Client: The target is an OmpA family protein from Cupriavidus: MACKPGEQFNARFSTEADQLAGAEAGRLGAWVAELQRSYPKRDLFILVSYVKERGASEAIAERRADWIKDFLVSMGEEPKTIVYGGATVRLNPTGRDYSGATDSSVAIEFGPGCPNRCCGALRE

The starting nanobody, numbered sequentially rather than by an antibody scheme, is: QLQLVESGGGLVQAGGSMRLSCAASGSVSNYVMGWHRQAPGKQRELVAAIIGDYTNYDDSVKGRFTISRDNTKNTVYLQMNSLKVEDTAVYYCARENIFRGGPEYWGQGTQVTVSS

Co-folded model of the target and the binder:
């Protein structure tokens, strides 16, 4: 079974914020509504926080991901489908390049087959 | 903050079965959880991971090991069947970062020894 390409969204937080500004929250809400129209079954969202450098800002990265999780739940998504994949830097993002991301973004990867072979490697 | 405590290890004959448990001090349901092992003189290696309802296994254990979890008990399991001497190692439970070279949180480990 070939994995299926997913949908991606980059939620851009202000540098020191752990909540989205209203306009960006609106953008996220519109994207989620489109997913809900397009995919009647939605079984996995992987959240990836970007940080500027390793070791720094990881507490805020997790809080940002928690905010996104709570937002998705408020839109009707099942909590069990939402998984935090961790924080990473955007240095040389081959393979998992979430276009449009900043160093204060949470990337949301939606795919019915994630985390299968197309969702990036677990570091092994 | 998160504490992970493994149990269930011990001595078992080759061909036997054993189940490891990993009790977490907090929720495991929204995180990537995994089992790693370290044999004497070897580097720690990922054995199995669970992400939502999906699982992934190292080729050396596929078909013999099963990772699962009970979110109501904040517990992750590793069922090990058809054990081989090569499976002898300290087994560690972990909360994974899928982009890093190591987990964010580790347990202290539990010894599994498979005798011929």
């Amino acid at each position: 079974m070939a994995c299926k390409p997913g949908e991606q969204f980059n939620a851009r937080f202000s540098t020191e914020a752990d909540q989205l500004a209203g306009a960006e929250a609106g953008r996220l809400g519109a994207w989620v509504a489109e997913l809900q129209r397009s995919y009647p079954k939605r079984d996995l969202f992987i959240l990836v926080s970007y940080v500027k450098e390793r070791g720094a800002s990881e507490a805020i990265a997790e809080r940002r991901a928690d905010w996104i999780k709570d937002f998705l739940v408020s839109m009707g998504e099942e909590p069990k489908t939402i998984v935090y994949g961790g924080a990473t830097v955007r240095l040389n993002p081959t393979g998992r390049d979430y276009s449009g991301a900043t160093d204060s973004s949470v990337a949301i990867e939606f795919g019915p087959g994630c985390p299968n072979r197309c969702c990036g490697a677990l570091r092994e | 903050q998160l504490q992970l405590v493994e149990s269930g290890g011990g001595l078992v004959q080759a061909g036997g079965s054993m189940r490891l448990s990993c009790a977490a001090s907090g929720s495991v349901s929204n995180y990537v959880m995994g089992w790693h092992r370290q044999a004497p003189g070897k580097q720690r290696e990922l054995v199995a991971a669970i992400i939502g309802d999906y699982t992934n296994y190292d080729d050396s254990v596929k078909g013999r090991f099963t990772i699962s979890r009970d979110n109501t008990k904040n517990t992750v399991y590793l069922q090990m069947n058809s054990l081989k001497v090569e499976d002898t190692a300290v087994y560690y439970c972990a909360r994974e970062n899928i982009f890093r070279g190591g987990p964010e949180y580790w347990g202290q480990g539990t010894q599994v020894t498979v005798s011929s």

Consultant: Every structure and every effect on binding here is computed, not measured.

Client: What do Gly52Ala in the binder's CDR2 and Phe99Pro in its CDR3 do?

Consultant: The design is predicted to bind more tightly and becomes the current lead. Pro99 keeps the phenylalanine's packing against target Val48 and Thr88. Ala52 adds a faint contact with target Leu44, and binder Ile51 gains packing against target Ile46. Proline may stiffen the loop, but neither swap can be credited alone.

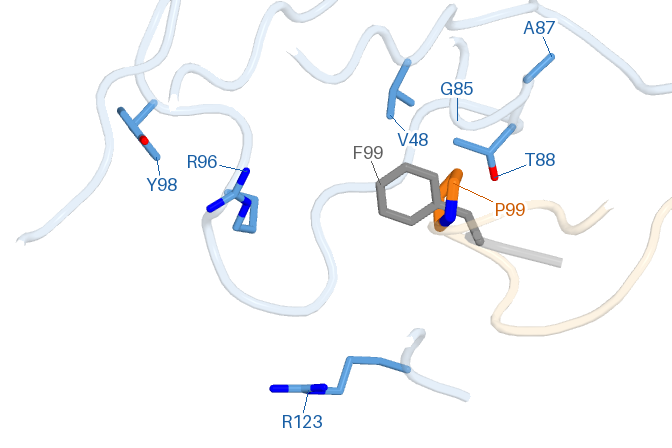
Phe99Pro, with the old side chain gray, the new one orange and target residues, including Val48 and Thr88, blue. Here and below, any dashes link polar atoms that lie close in one sampled model; some don't hold up in repeat predictions, and the text doesn't count them.

Client: What about adding Asp53Glu and Gly101Glu?

Consultant: Predicted binding is about the same, so neither is kept. Binder position 53 trades a salt bridge with target Lys80 for a place near the like-charged target Asp43. Gly101 only grazes the target, and Glu101 finds no lasting partner.

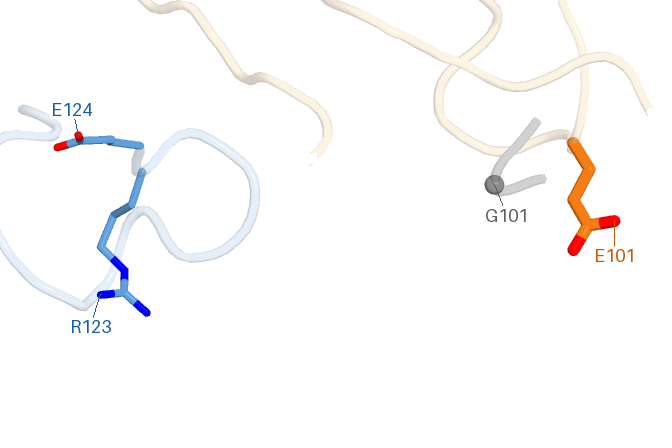
Gly101Glu, with target Arg123 and Glu124.

Client: And Tyr54Arg with Gly102Glu?

Consultant: This design comes out ahead in the prediction and is now the current lead. Binder Tyr54's hydrogen bond to target Asp43 becomes a salt bridge, and the arginine rests against target Leu44. Where Gly102 has no stable contact, Glu102 pairs with the target's own Arg54. Both swaps match opposite charges, and either could account for the gain.

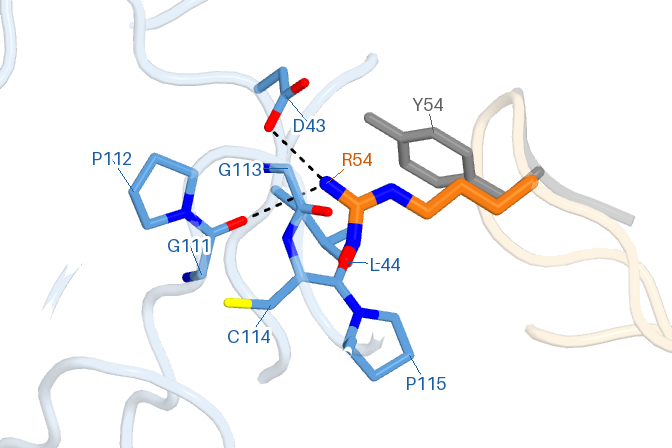
Tyr54Arg, with target Asp43, Leu44 and Pro112.

Client: How does Ala52Met fare?

Consultant: It underperforms in silico. Alanine lightly brushes target Leu44, Lys80 and Val83, while methionine presses against Leu44, Thr81 and Val83. Binder Arg54 loses its own packing with Leu44, so the larger side chain may be crowding a neighbor. Ala52 stays.

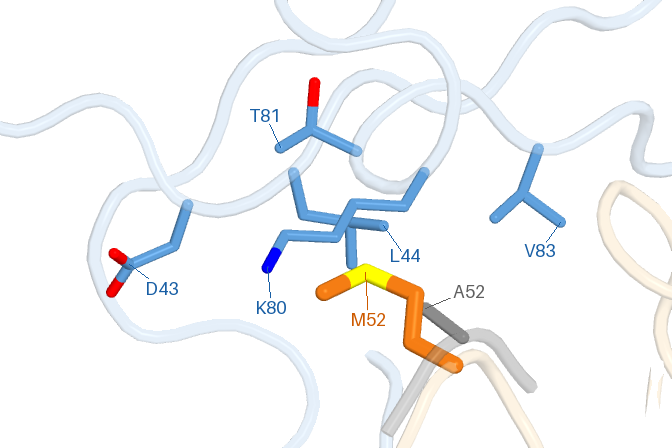
Ala52Met, with target Leu44, Thr81 and Val83.

Client: What if Ile51Ala accompanies the reversal Pro99Phe?

Consultant: Predicted affinity decreases, and both are dropped. Binder Ile51 sits against target Val83, which alanine hardly reaches. Phe99 keeps proline's contacts with target Val48 and Thr88 and adds Gly85. The cost could lie in lost hydrophobic packing, a looser loop or both.

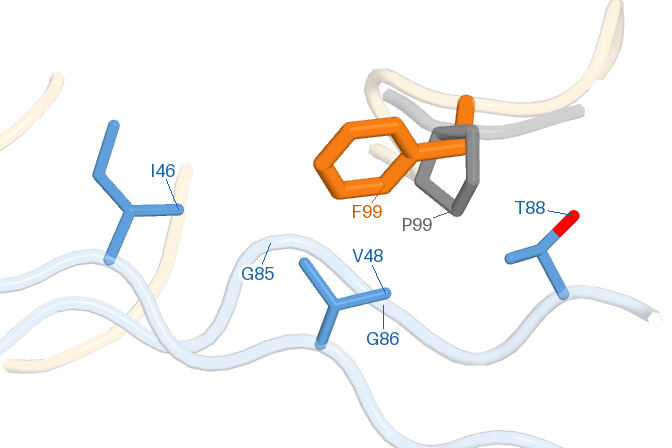
Pro99Phe, with target Val48, Gly85 and Thr88.

Client: And Pro99Leu alone?

Consultant: It is predicted to bind more weakly. Leucine covers the same target Val48 and Thr88, while binder Ile98 gains packing with Val48 and binder Glu104 a hydrogen bond to the backbone of target Ala87. These contacts don't explain the loss. Proline stays, and its value may lie in how its ring restricts the backbone.

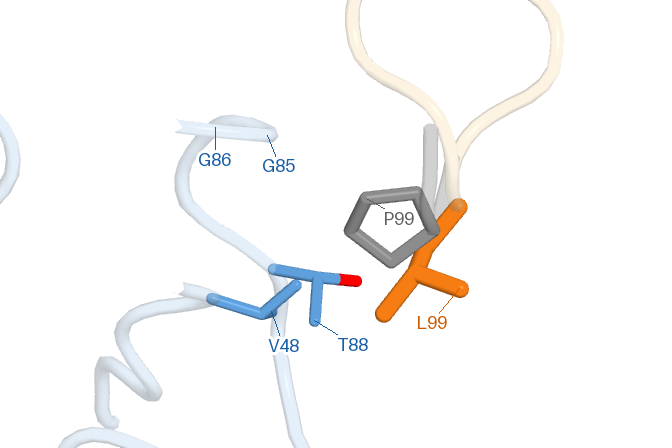
Pro99Leu, with target Val48 and Thr88.

Client: What happens with Asn30Ser in CDR1 plus Gly101Arg?

Consultant: The prediction is essentially level, so the current lead stands. Binder Asn30 hydrogen-bonds to the backbone of target Pro79 and Ile82. Serine bonds to target Lys69 instead and preserves the main-chain bond with target Tyr84, possibly an even trade. Arg101, like the glycine, has no steady hold on the target.

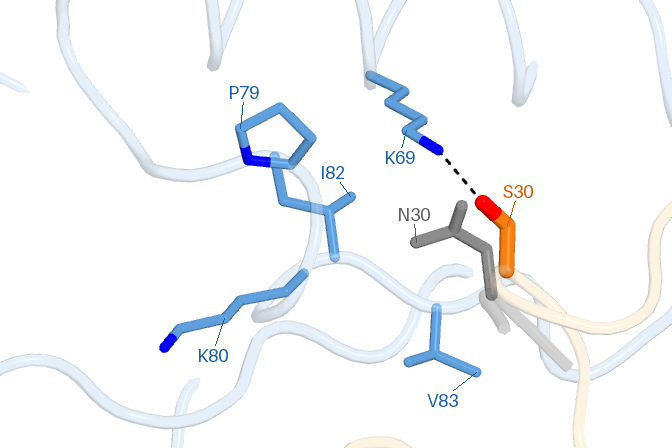
Asn30Ser, with target Lys69, Pro79 and Ile82.

Client: What does Arg100Tyr do?

Consultant: Predicted binding is far weaker, and the swap is discarded. Binder Arg100 lies against target Arg54 and Thr88, despite the like charges of the two arginines. The tyrosine design cannot be placed reliably on the target, so its contacts are unknown. An apparent charge conflict need not make a residue dispensable.

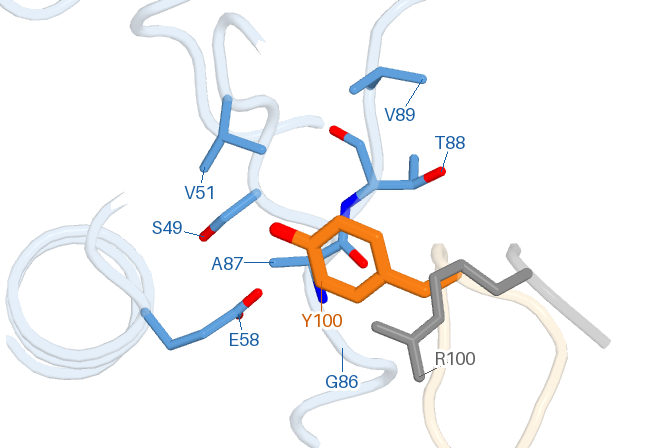
Arg100Tyr laid onto the earlier design's pose, with target Glu58, Ala87 and Thr88.

Client: How about Ala52Ile?

Consultant: It comes out behind in the prediction. Isoleucine turns alanine's light touches into packing against target Leu44, Lys80 and Val83, and adds Thr81. Binder Ile51 and Asn56 gain packing too, so the contacts offer no clear cause. Taken with methionine, this suggests that the site suits a small residue, and alanine remains.

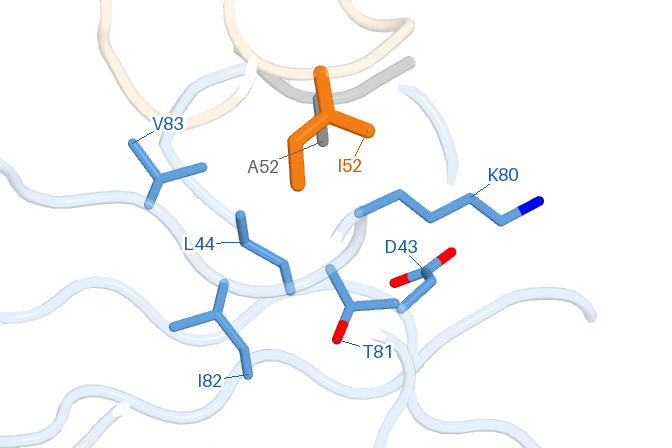
Ala52Ile, with target Leu44, Lys80, Thr81 and Val83.

Client: And Val32Ala, in CDR1?

Consultant: Predicted affinity increases, making this the current lead. Both valine and alanine only skim target Val83 and Tyr84. Elsewhere, binder Arg100 gains a hydrogen bond to the backbone of target Ala87, while binder Asn97 loses packing with target Gly86. The benefit may be indirect, with the smaller residue letting CDR3 settle differently.

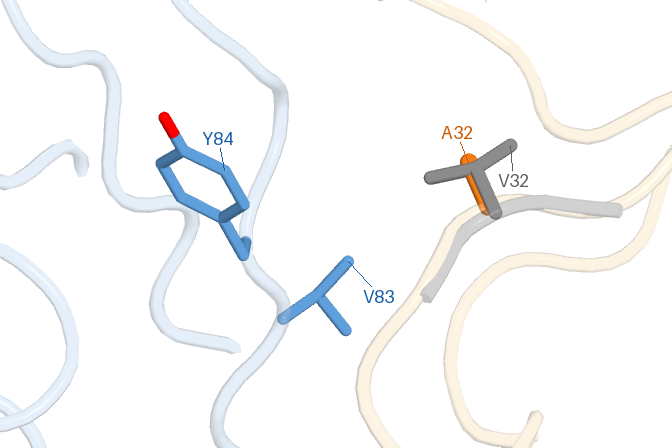
Val32Ala, with target Val83 and Tyr84.

Client: What comes of Pro99Leu together with Glu104Asn?

Consultant: The design underperforms heavily in silico and is set aside. In the current lead, Pro99 meets target Val48 and Thr88, and Glu104 lies near the like-charged target Glu58. The variant has no trustworthy pose to compare. Leucine alone costs less in an earlier lead, so Glu104Asn may add to the damage, though it isn't isolated.

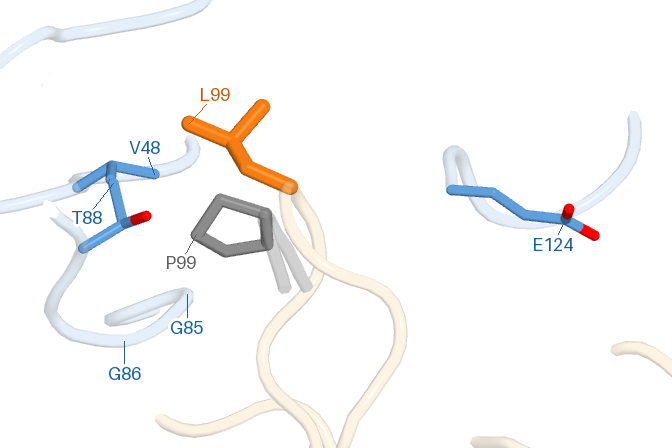
Pro99Leu, with target Val48, Gly86 and Thr88.

Client: What about Arg95Glu, in CDR3?

Consultant: It is predicted to bind much more weakly, so arginine stays. Binder Arg95 makes only glancing contact with target Glu62 and Tyr84. Glu95 forms a salt bridge with target Arg54, but with the nanobody in a different pose. A negative charge near Glu62 plausibly disfavors the original arrangement.

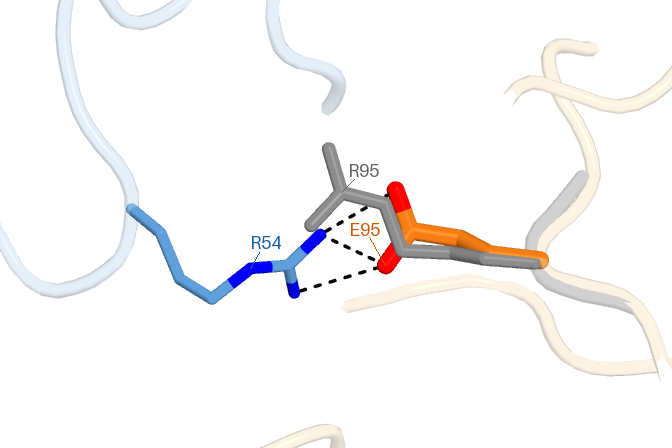
Arg95Glu, with the old binder laid onto the new pose and target Arg54 drawn.

Client: And Ala52Glu with Asn56Met?

Consultant: Predicted affinity decreases sharply, and neither is kept. The pose shifts, with Glu52 lying against target Lys80 and losing alanine's light contacts with Leu44 and Val83. Binder position 56 exchanges a marginal contact with target Ala121 for one with Arg117. A charged side chain may fit poorly at the partly hydrophobic site around 52, though methionine could contribute.

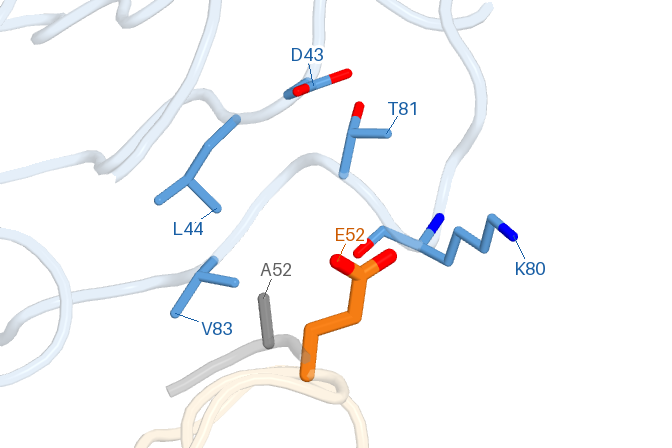
Ala52Glu, with target Leu44, Lys80 and Val83.

Client: How does Asn97Asp do?

Consultant: It falls far behind in the prediction and is dropped. Binder Asn97 hydrogen-bonds to the backbone of target Ala87, whereas aspartate merely brushes that loop. Binder Arg100 also loses its bond to Ala87, and Glu102 its salt bridge with target Arg54. New contacts from binder Asp53 and Pro99 don't compensate. Asparagine's amide can donate a hydrogen bond and aspartate's carboxylate cannot, which may unsettle CDR3.

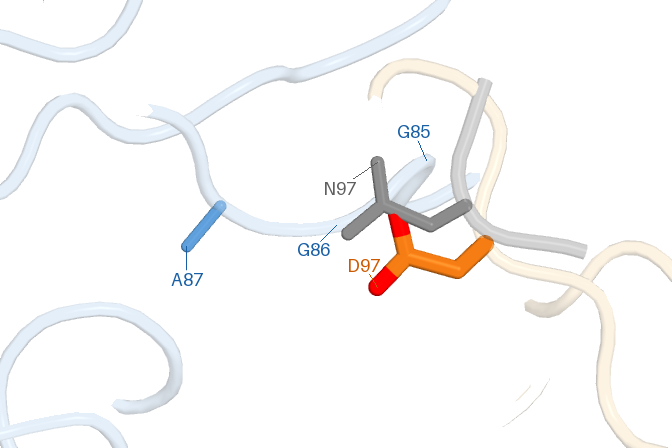
Asn97Asp, with target Gly85, Gly86 and Ala87.

Client: What do Ala52Asp and Arg95Lys give?

Consultant: Much weaker predicted binding, so the current lead holds. Asp52 loses alanine's touches on target Leu44 and Val83 and comes near the acidic target Asp43. Lys95 still grazes target Tyr84 but no longer reaches Glu62. Repulsion at 52 and shorter reach at 95 are both plausible causes.

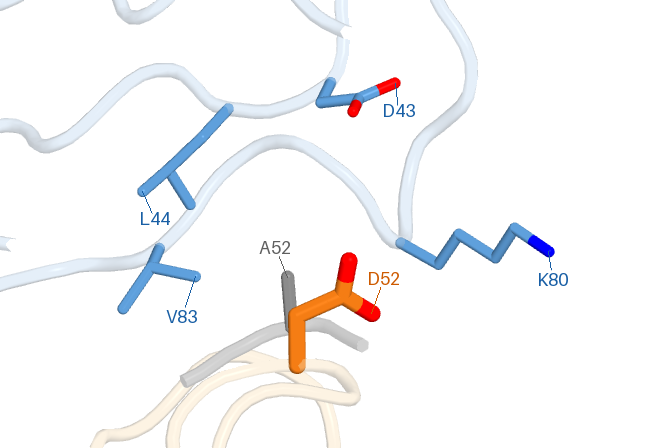
Ala52Asp, with target Asp43, Leu44 and Lys80.

Client: And Asn30Asp with Arg54Ile?

Consultant: This design is predicted to bind more weakly and isn't adopted. Asp30 gains a salt bridge with target Lys69 but gives up the bonds to the backbone of Pro79 and Ile82. Ile54 scarcely meets target Leu44 and lacks arginine's salt bridge with Asp43 and bond to the Pro112 backbone. Either set of losses could outweigh the new charge pair.

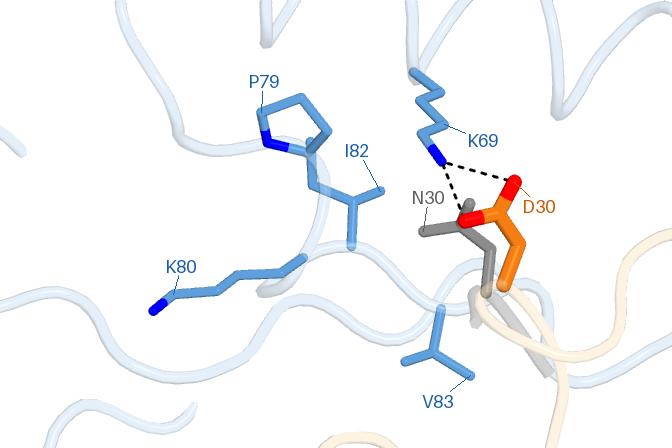
Asn30Asp, with target Lys69, Pro79 and Ile82.

Client: What about the binder's Arg54Phe alone?

Consultant: Predicted affinity is about unchanged, and arginine is retained. Phenylalanine loses the polar links to target Asp43 and Pro112 but lies against Asp43 and Leu44. Aromatic packing apparently substitutes for the salt bridge, which hints that Gly102Glu matters in the earlier gain shared with Tyr54Arg.

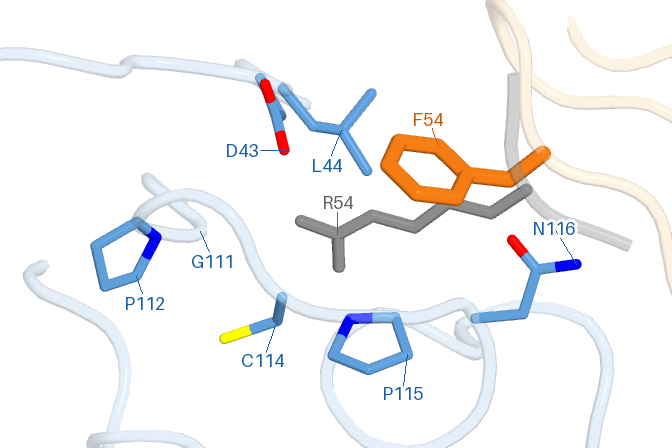
Arg54Phe, with target Asp43, Leu44 and Pro112.

Client: How do Asn30Tyr and Arg95His fare?

Consultant: The pair underperforms in silico and is left out. Tyr30 replaces the bonds to target Pro79 and Ile82 with one to Asp66, and packs along Lys69, Ile82, Val83 and Tyr84. His95 loses arginine's light contacts with target Glu62 and Tyr84. That fits a preference for Arg95, but tyrosine may share the cost.

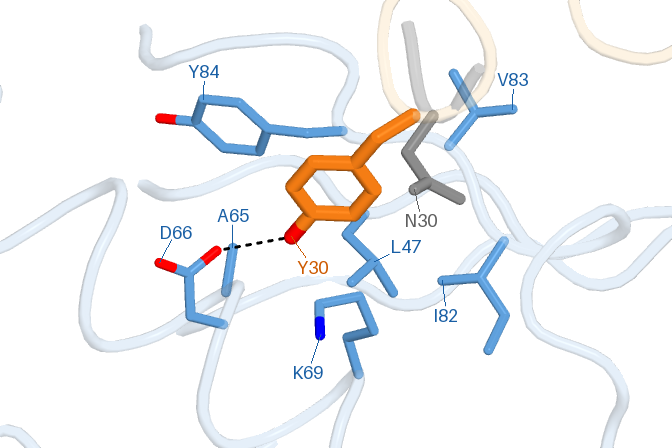
Asn30Tyr, with target Asp66, Lys69 and Tyr84.

Client: And Arg54Ser with Pro99Asn?

Consultant: Predicted binding is far weaker, so neither carries forward. Ser54 gives up target Asp43, Leu44 and Pro112 for a faint contact with Cys114. Asn99 keeps target Val48 but loses Thr88. Both sites lose packing, which probably outweighs binder Asn30's added contact with target Lys69.

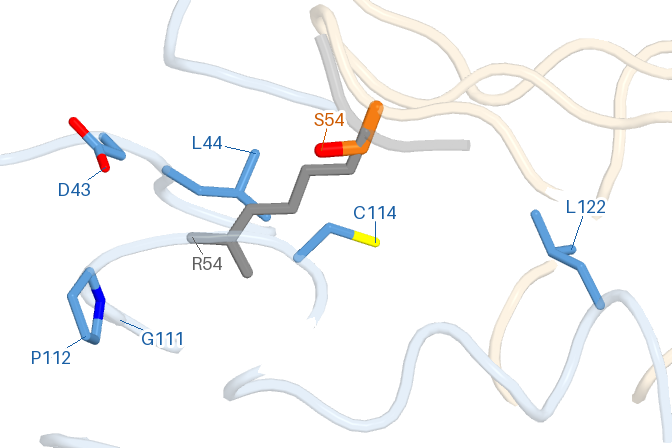
Arg54Ser, with target Asp43, Leu44 and Cys114.

Client: Which design is best overall?

Consultant: The one carrying Val32Ala, Gly52Ala, Tyr54Arg, Phe99Pro and Gly102Glu. It is predicted to bind far more tightly than the start, with a confidently modelled interface. Its sequence is: QLQLVESGGGLVQAGGSMRLSCAASGSVSNYAMGWHRQAPGKQRELVAAIIADRTNYDDSVKGRFTISRDNTKNTVYLQMNSLKVEDTAVYYCARENIPRGEPEYWGQGTQVTVSS

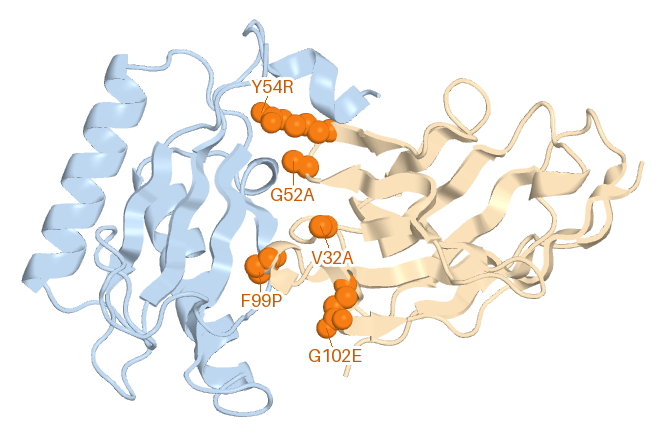
The whole final complex, with the target pale blue, the binder pale orange and side chains that differ from the start as orange spheres.

Client: So what does this target want from a binder?

Consultant: The predictions favor hydrogen bonds to the target's backbone between Pro79 and Ala87. Binder Asn30, Asn97, Arg100 and the main chain of Ile98 supply them. Keep the amide at 97 and arginine at 100, while serine appears tolerable at 30. Binder Tyr31 also bonds to target Glu62, though no swap tests it.

For packing, they favor binder Ile51 against target Val83 and proline at 99 against target Val48 and Thr88, with small alanines at 32 and 52. Binder position 54 suits arginine or phenylalanine, both large enough to reach target Asp43 and Leu44. The favored charges are Arg95 near target Glu62 and, probably, Glu102 opposite target Arg54.

They argue against bulk at 52, acids at 95 or 97, leucine at 99 and tyrosine at 100. Paired swaps also cast doubt on acids at 52, serine or isoleucine at 54, and replacing Glu104. Extra contacts or a new salt bridge alone are no assurance of stronger predicted binding.